The starting design is an antibody Fv set against a four-helix bundle protein from the Patescibacteria group. Each verdict on binding is a prediction from a modelled interface, and the structures too are computed rather than measured.

Target: MVKNDTEKRVYDLEERTARFAEAIIDFCKTIPENVITRPIITQLVKAGTSQAANYYEACEAETTKDFIHKIGIVLKEIRETKLWLRLIARAHEPCKNRSRELWKEAHELNLIFAKSRKTAKENEAKQQRIHH

Starting design: VH: EVQLVESGGGLVQPGGSLRLSCAASGFTGKYFVVHWVRQAPGKGLEWVGWIDTLIGETDYADSVKGRFTISADTSKNTAYLQMNSLRAEDTAVYYCARKDNFREYWGQGTLVTVSS VL: DIQMTQSPSSLSASVGDRVTITCRASQDIYGYLAWYQQKPGKAPKLLIYSADKLQSGVPSRFSGSGSGTDFTLTISSLQPEDFATYYCQQYFILPYTFGQGTKVEIK

Here is the predicted structure of the unmutated complex.
């Protein structure tokens, strides 16, 4: 990759989102629980697993409008996951490197789903103009 | 019952064209990923290409780029493989494959024979 | 492109034997590896995905292991219905690629 091209990526998004959710669960199991980390762990697990669940719901969308909406929910969960990864690294510094790796994966998933949603919105707009 | 059915195979002369269909039934949802995989007689499996209608992408093996086009009609839950400029080495059974909820579905294949 | 090399190309074994098939990728595929079984005249059937995860409905005598570039399919006690050709496949990056296959014959 002479130009640091990011076009090479994992294309099985069903498995990739599931692996990310599993990685979040495994990561959280390594974090010592205390009054500071427990609330962050709870939110991190919820958001990290919900992004996969909402992606699977988006795959079942029957309309472009429904797909756009459900991908929006996936994006919301990924952005929350990025926040909680940042905060858990502050709360428990020994996990910082692993948290950064997971943050990078969340960021890549964010880029993929943002592109998917943008494309779906553009296609919906074209369909509306064709009928006019 | 979930099912994939390929159709459109047959005998064609070199330089000819065929369009294969991969019709799905029993799947829910408008968006899907379909892979085309072929197997020449007595040979192994070769990935031909894919379409991902969730992210709007297609890609092809180098051996078929420029000659084959993958498309989809999401309202009919159907993917297509348009094969142009066919060559003898394209002779194979063509399969479509689709994953849903960690289940992988394959059709039974359709034979394409390119012979003069 | 990622080349997938299987070994052996064929083998013969008796019912009850432990059978091991190996697959090597030309670069790290991060466990994005599948094993397929194919019987004559049939479509391939997914056995193992993610290197070591058993597909629903596949008998537990099948298992997968490995990481990085080296992967193994094991059949712990070979059965008569396991006569087939086995393929590994990487699905890390496009184009997806298969090994050349391993034909398993039962004595």
């Amino acid at each position: 990759m002479v130009k640091n091209d990011t076009e090479k990526r994992v294309y099985d998004l069903e498995e990739r989102t599931a692996r990310f959710a599993e990685a979040i669960i495994d990561f959280c199991k390594t974090i010592p629980e205390n009054v500071i980390t427990r609330p962050i762990i709870t939110q991190l697990v919820k958001a990290g697993t919900s992004q996969a669940a909402n992606y699977y719901e988006a795959c079942e969308a029957e309309t472009t409008k429904d797909f756009i909406h459900k991908i929006g929910i996936v994006l919301k969960e990924i952005r929350e996951t990025k926040l909680w990864l940042r905060l858990i690294a502050r709360a428990h510094e020994p996990c910082k490197n692993r948290s950064r790796e997971l943050w990078k994966e969340a960021h890549e998933l964010n880029l993929i789903f943002a592109k998917s949603r943008k494309t779906a919105k553009e296609n919906e707009a074209k369909q509306q103009r064709i009928h006019h | 019952e979930v099912q994939l059915v390929e159709s459109g195979g047959g005998l064609v002369q070199p330089g000819g064209s065929l369009r294969l269909s991969c019709a799905a039934s029993g799947f829910t949802g408008k968006y899907f990923v379909v892979h085309w995989v072929r197997q020449a007689p007595g040979k192994g499996l070769e990935w031909v290409g894919w379409i991902d209608t969730l992210i709007g992408e297609t890609d092809y093996a180098d051996s078929v780029k420029g000659r084959f086009t993958i498309s989809a009609d999401t309202s009919k839950n159907t993917a297509y493989l348009q094969m142009n400029s066919l060559r003898a080495e394209d002779t194979a059974v063509y399969y479509c494959a689709r994953k849903d909820n960690f289940r992988e579905y394959w059709g039974q294949g359709t034979l394409v024979t390119v012979s003069s | 492109d990622i080349q997938m090399t299987q070994s052996p190309s064929s083998l013969s074994a008796s019912v009850g034997d432990r059978v091991t098939i190996t697959c090597r990728a030309s670069q790290d595929i991060y466990g994005y590896l599948a094993w397929y079984q194919q019987k004559p005249g049939k479509a391939p059937k997914l056995l193992i995905y993610s290197a070591d995860k058993l597909q629903s409905g596949v008998p537990s005598r099948f298992s997968g292991s490995g990481s990085g570039t080296d992967f193994t399919l094991t059949i712990s006690s070979l059965q008569p219905e396991d006569f087939a050709t086995y393929y590994c496949q990487q699905y890390f990056i496009l184009p997806y690629t298969f090994g050349q296959g391993t034909k398993v014959e039962i004595k």

Numbering runs sequentially along each chain. The light chain lies over an early target loop and the following helix, from Val10 to Arg19. The heavy chain shares that stretch and reaches the target's Tyr55–Phe67 region and the helix carrying Lys115. Each variant is compared with the parent sequence, the best design so far.

Problem: What do heavy-chain Y31R and light-chain Y32N and Y91E do together?

Solution: Computed binding goes down sharply, with no reliable pose. The heavy-chain tyrosine packs on target Thr64 and Phe67, and the light-chain pair on Glu15. All these rings vanish, and Glu91 probably faces repulsion from target Asp12 and Glu15.

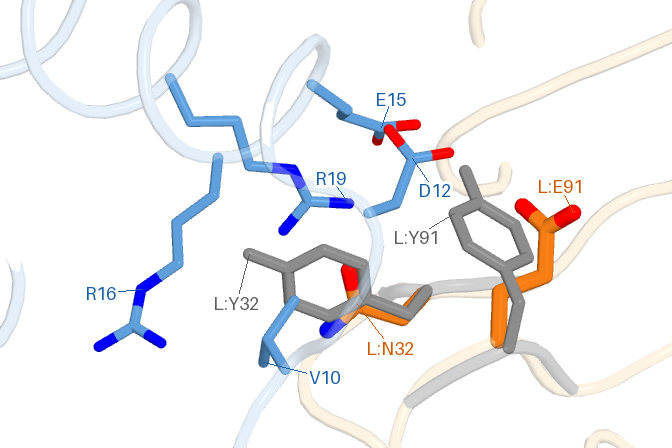
Light-chain Y32N and Y91E are overlaid on the parent pose near target Asp12, Glu15 and Arg19, with old side chains gray, new ones orange and the target blue. In every panel, a dashed line is a polar contact in that particular model; the text goes by what most predictions agree on, which may be fewer bonds.

Problem: How do heavy-chain L54S and I55K fare with light-chain I93V?

Solution: Predicted affinity is far lower, and placement is uncertain. Leu54, in CDR-H2, packs against target Tyr55, Cys59 and Phe67, a greasy patch that serine probably suits poorly. Both isoleucines only graze the target, though Lys55 might be repelled by its Arg9.

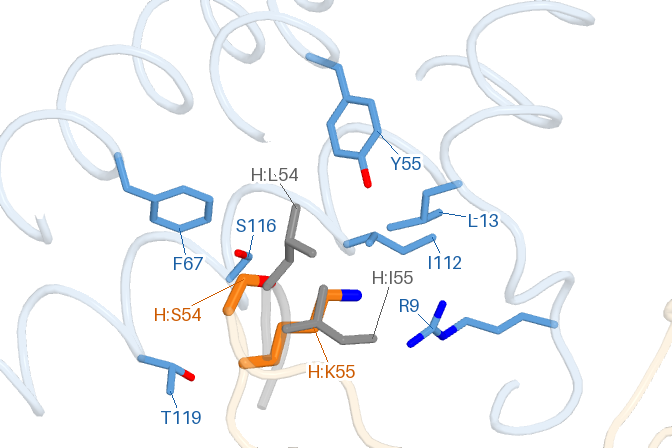
Heavy-chain I55K and L54S are overlaid on the parent pose near target Arg9, Tyr55 and Phe67.

Problem: What follows from light-chain S50N and Y96F?

Solution: The variant is far inferior by the score and cannot be placed reliably. Ser50, in CDR-L2, hydrogen-bonds to target Glu15 and Arg19, and the longer asparagine may not fit that geometry. Tyr96 makes little contact, but its lost hydroxyl could also matter.

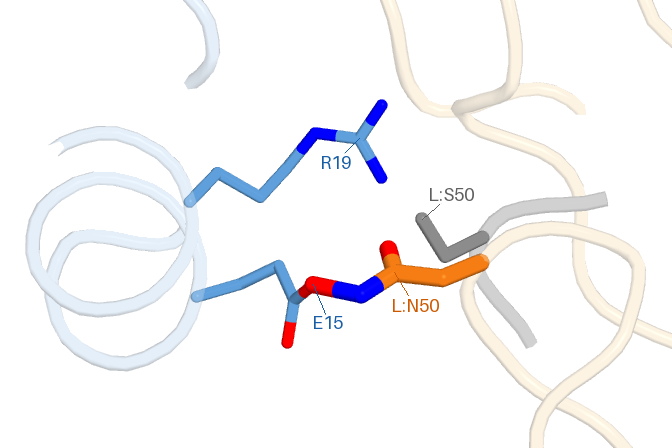
Light-chain S50N is shown with target Glu15 and Arg19.

Problem: What about heavy-chain Y31H with light-chain Y32F and S50T?

Solution: Computed binding goes down steeply, leaving no trustworthy pose. Histidine may not reproduce Tyr31's hydrogen bond to target Thr64. Phe32 keeps a ring and Thr50 a hydroxyl, so the old contacts do not readily explain so large a loss.

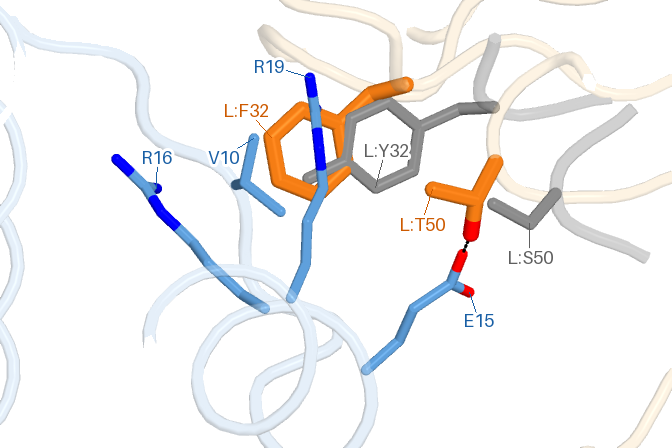
Light-chain Y32F and S50T appear beside target Val10, Glu15 and Arg19.

Problem: Where do heavy-chain L54P and N101G and light-chain L94M lead?

Solution: Predicted affinity is much lower, with the pose unresolved. The backbones of Leu54 and Asn101 hydrogen-bond to target Ser116 and Glu14 respectively; rigid proline and flexible glycine could disturb both loops. Methionine may also alter Leu94's packing on target Tyr11.

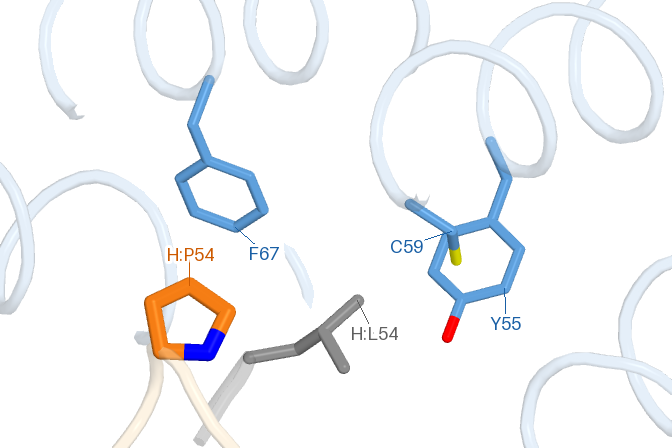
Heavy-chain L54P is overlaid on the parent pose near target Tyr55, Cys59 and Phe67.

Problem: What comes of heavy-chain G29S and E57L plus light-chain I93D?

Solution: By the score this is far inferior, and no dependable complex emerges. Glu57 forms salt bridges with target Arg9 and Lys115, which leucine cannot make. That is the likeliest cost, since Gly29 and Ile93 only brush the target.

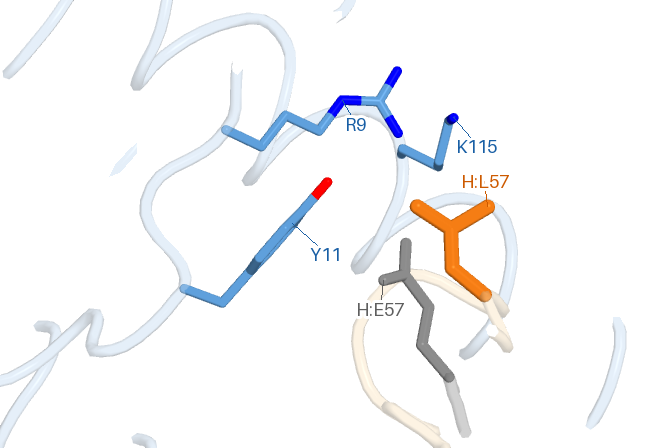
Heavy-chain E57L is drawn with target Arg9, Tyr11 and Lys115.

Problem: How does heavy-chain L54V combine with light-chain S50F?

Solution: Computed binding goes down. Val54 keeps target Phe67 and the backbone bond to Ser116 but loses Tyr55 and Cys59. Phe50 packs on target Arg19, giving up serine's hydrogen bonds. Light-chain Tyr49 gains packing on target Glu15, but light-chain Tyr91 and Gly31 lose their bonds to Glu15 and Arg19, and heavy-chain Phe102 leaves target Tyr56. The broken polar network plausibly matters.

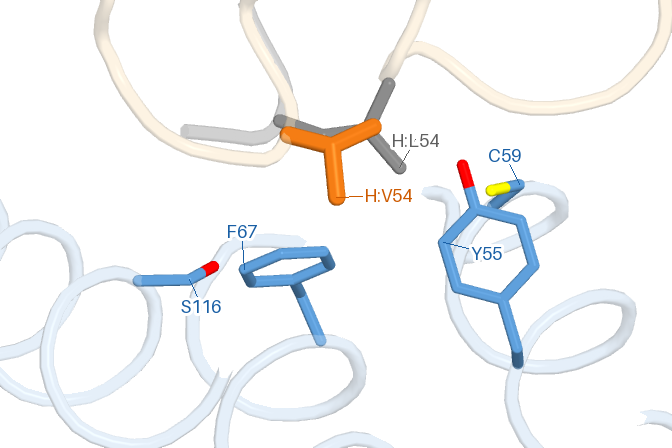
Heavy-chain L54V is shown with target Tyr55, Cys59, Phe67 and Ser116.

Problem: What happens with heavy-chain K30H and E57W?

Solution: Predicted affinity is far lower, and the pose is doubtful. Lys30, in CDR-H1, lies along the target's Ala61–Thr64 stretch, hydrogen-bonding at both ends. Histidine is shorter and stiffer, while neutral tryptophan forfeits Glu57's salt bridges. Either could be responsible.

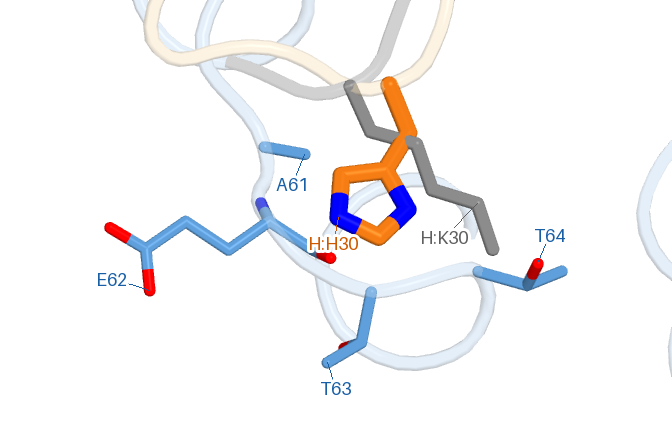
Heavy-chain K30H appears beside target Ala61 through Thr64.

Problem: What is the effect of heavy-chain Y31F with light-chain Y32D and Y96H?

Solution: Computed binding goes down heavily, without a settled pose. Phe31 lacks the hydroxyl that may bond to target Thr64. Asp32 replaces a ring packed on target Val10, Glu15 and Arg19, and may repel that glutamate. Position 96 is peripheral.

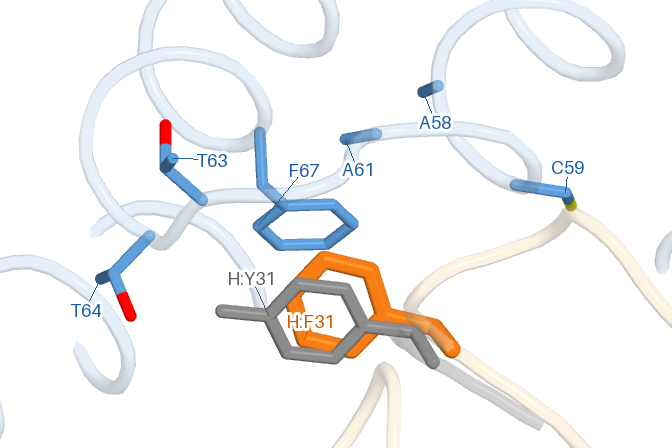
Heavy-chain Y31F is overlaid on the parent pose near target Thr64 and Phe67.

Problem: How does heavy-chain Y31R do alongside light-chain Y91D?

Solution: The pair is far inferior by the score and yields no credible placement. Arginine removes the ring against target Phe67. Aspartate replaces Tyr91's packing and hydrogen bond with a negative charge, presumably unwelcome beside target Asp12 and Glu15.

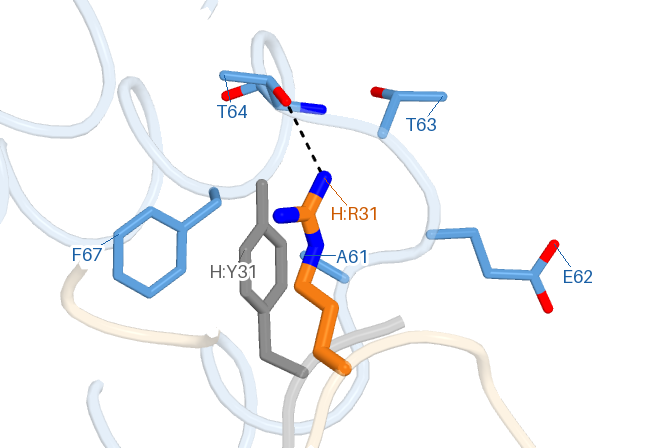
Heavy-chain Y31R is drawn with target Thr64 and Phe67.

Problem: What do light-chain S50I, Y91F and L94F bring?

Solution: Predicted affinity is much lower, with no clear binding mode. Positions 50 and 91 both lose hydroxyls, probably leaving target Glu15 short of hydrogen-bond partners. Phe94 also adds bulk where leucine meets target Tyr11.

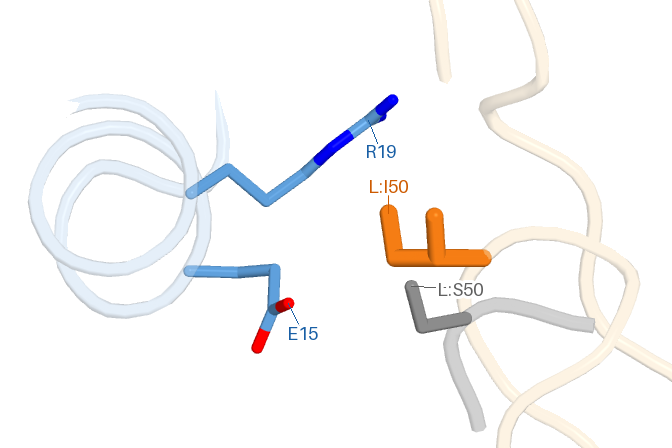
Light-chain S50I is shown with target Glu15 and Arg19.

Problem: And light-chain Y91F with F92D?

Solution: Computed binding goes down sharply, and the model cannot fix a pose. In CDR-L3, Phe91 lacks the hydroxyl for target Glu15, while charged Asp92 seems a poor substitute for a ring resting on target Val10.

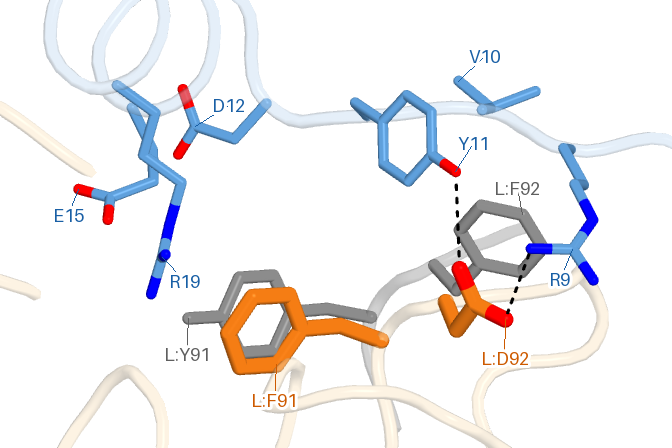
Light-chain F92D and Y91F appear near target Val10, Asp12 and Glu15.

Problem: What results from light-chain Y49N and L94I?

Solution: The variant is inferior by the score. At framework position 49, asparagine hydrogen-bonds to target Glu15, which tyrosine only skims. However, Ile94 loses leucine's packing on target Tyr11, and heavy-chain Phe102 stops packing on target Glu14. The lost packing apparently outweighs the new bond.

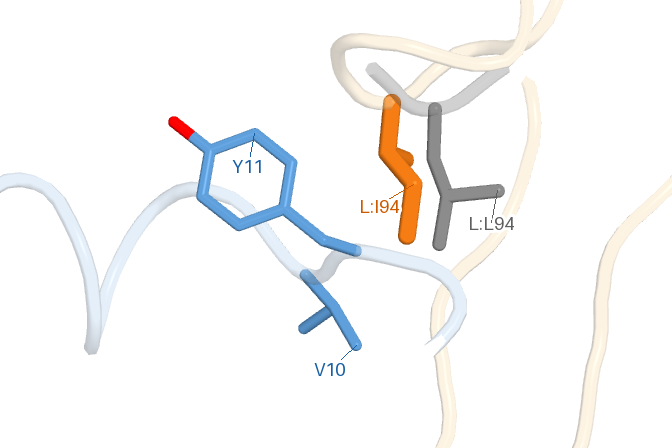
Light-chain L94I is drawn with target Val10 and Tyr11.

Problem: How do heavy-chain Y31T and light-chain Y32W fare?

Solution: Predicted affinity is far lower, and placement is unreliable. Threonine is probably too short to cover target Thr64 and Phe67, while tryptophan may crowd Tyr32's place against target Glu15 and Arg19.

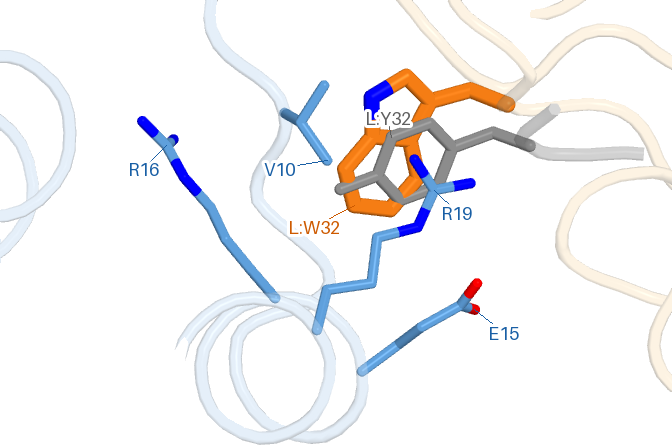
Light-chain Y32W is shown with target Val10, Glu15 and Arg19.

Problem: What follows from heavy-chain L54V and D100K with light-chain I93S?

Solution: Computed binding goes up, and all these mutations enter the parent sequence. In CDR-H3, Asp100 only grazes target Glu14, whereas Lys100 forms a salt bridge with target Glu60 and hydrogen-bonds to the Cys59 backbone. Heavy-chain Gly29, Tyr31 and Ile55 gain contacts with target Glu62, Ala61 and Tyr11 respectively. Val54 again loses target Tyr55 and Cys59, heavy-chain Phe102 again leaves Tyr56, and Ser93 stays marginal. A positive charge on this acidic surface is the likeliest benefit, though it is not tested alone.

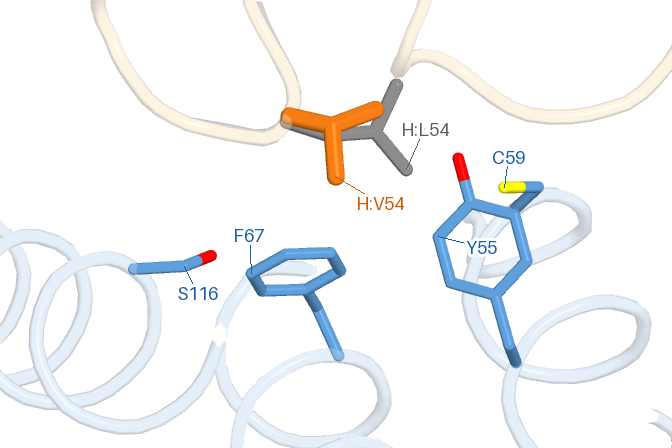
Heavy-chain L54V appears beside target Tyr55, Cys59, Phe67 and Ser116.

Problem: What do heavy-chain I55V and light-chain Y96L do to this parent sequence?

Solution: Predicted affinity is higher, so both are kept. Val55 retains target Tyr11, adds packing on Lys115 and gains a backbone hydrogen bond to Thr119; Leu96, like tyrosine, makes scant contact. Heavy-chain Phe102 regains target Tyr56, heavy-chain Tyr31 shifts its packing from Ala61 to Thr64, and Val54 loses Phe67. Light-chain Tyr32 trades target Val10 for a hydrogen bond to Arg9. The smaller side chains may let the loops settle closer.

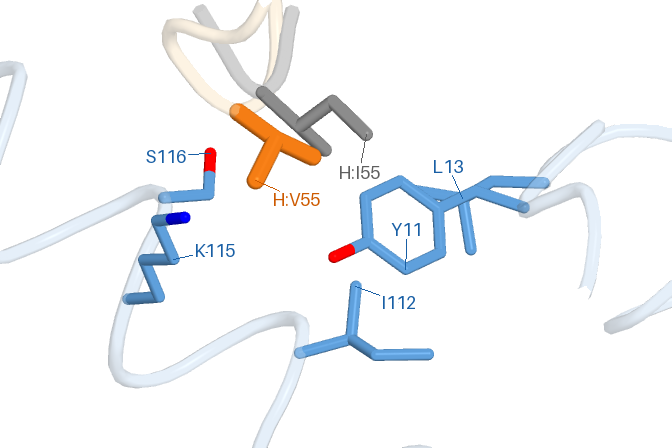
Heavy-chain I55V is drawn with target Tyr11, Lys115 and Ser116.

The best design overall carries heavy-chain L54V, I55V and D100K and light-chain I93S and Y96L. Its predicted affinity is far higher than the start's, with moderate confidence in the modelled interface.

Final design: VH: EVQLVESGGGLVQPGGSLRLSCAASGFTGKYFVVHWVRQAPGKGLEWVGWIDTVVGETDYADSVKGRFTISADTSKNTAYLQMNSLRAEDTAVYYCARKKNFREYWGQGTLVTVSS VL: DIQMTQSPSSLSASVGDRVTITCRASQDIYGYLAWYQQKPGKAPKLLIYSADKLQSGVPSRFSGSGSGTDFTLTISSLQPEDFATYYCQQYFSLPLTFGQGTKVEIK

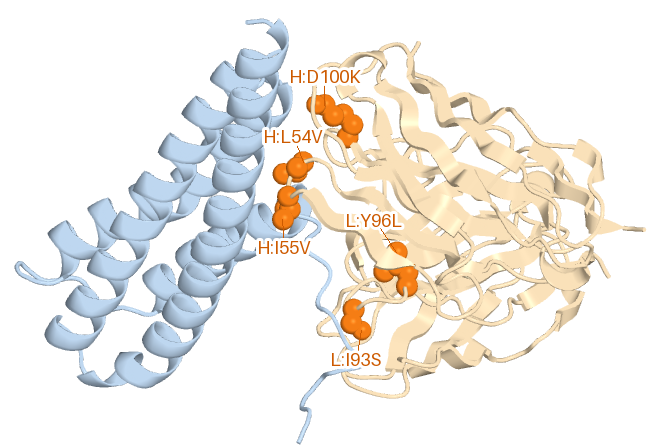
The final complex shows the target in pale blue, the binder in pale orange and the mutated side chains as orange spheres.

For this target, the predictions favor hydroxyls at light-chain Ser50 and Tyr91 to meet target Glu15, with Ser50 also serving Arg19. They favor aromatic packing from light-chain Tyr32 and Phe92 and heavy-chain Tyr31 and Phe102, along with retaining heavy-chain Lys30 and light-chain Leu94. Charges are best matched: heavy-chain Glu57 to target Lys115, and heavy-chain Lys99 and Lys100 to target Asp12 and Glu60. Compact hydrophobic side chains suit heavy-chain positions 54 and 55.

The predictions disfavor acids at light-chain position 91, larger residues at light-chain 50, loss of the heavy-chain Glu57 charge, and replacing the contact tyrosines even conservatively. Because every variant combines mutations, these preferences remain inferences.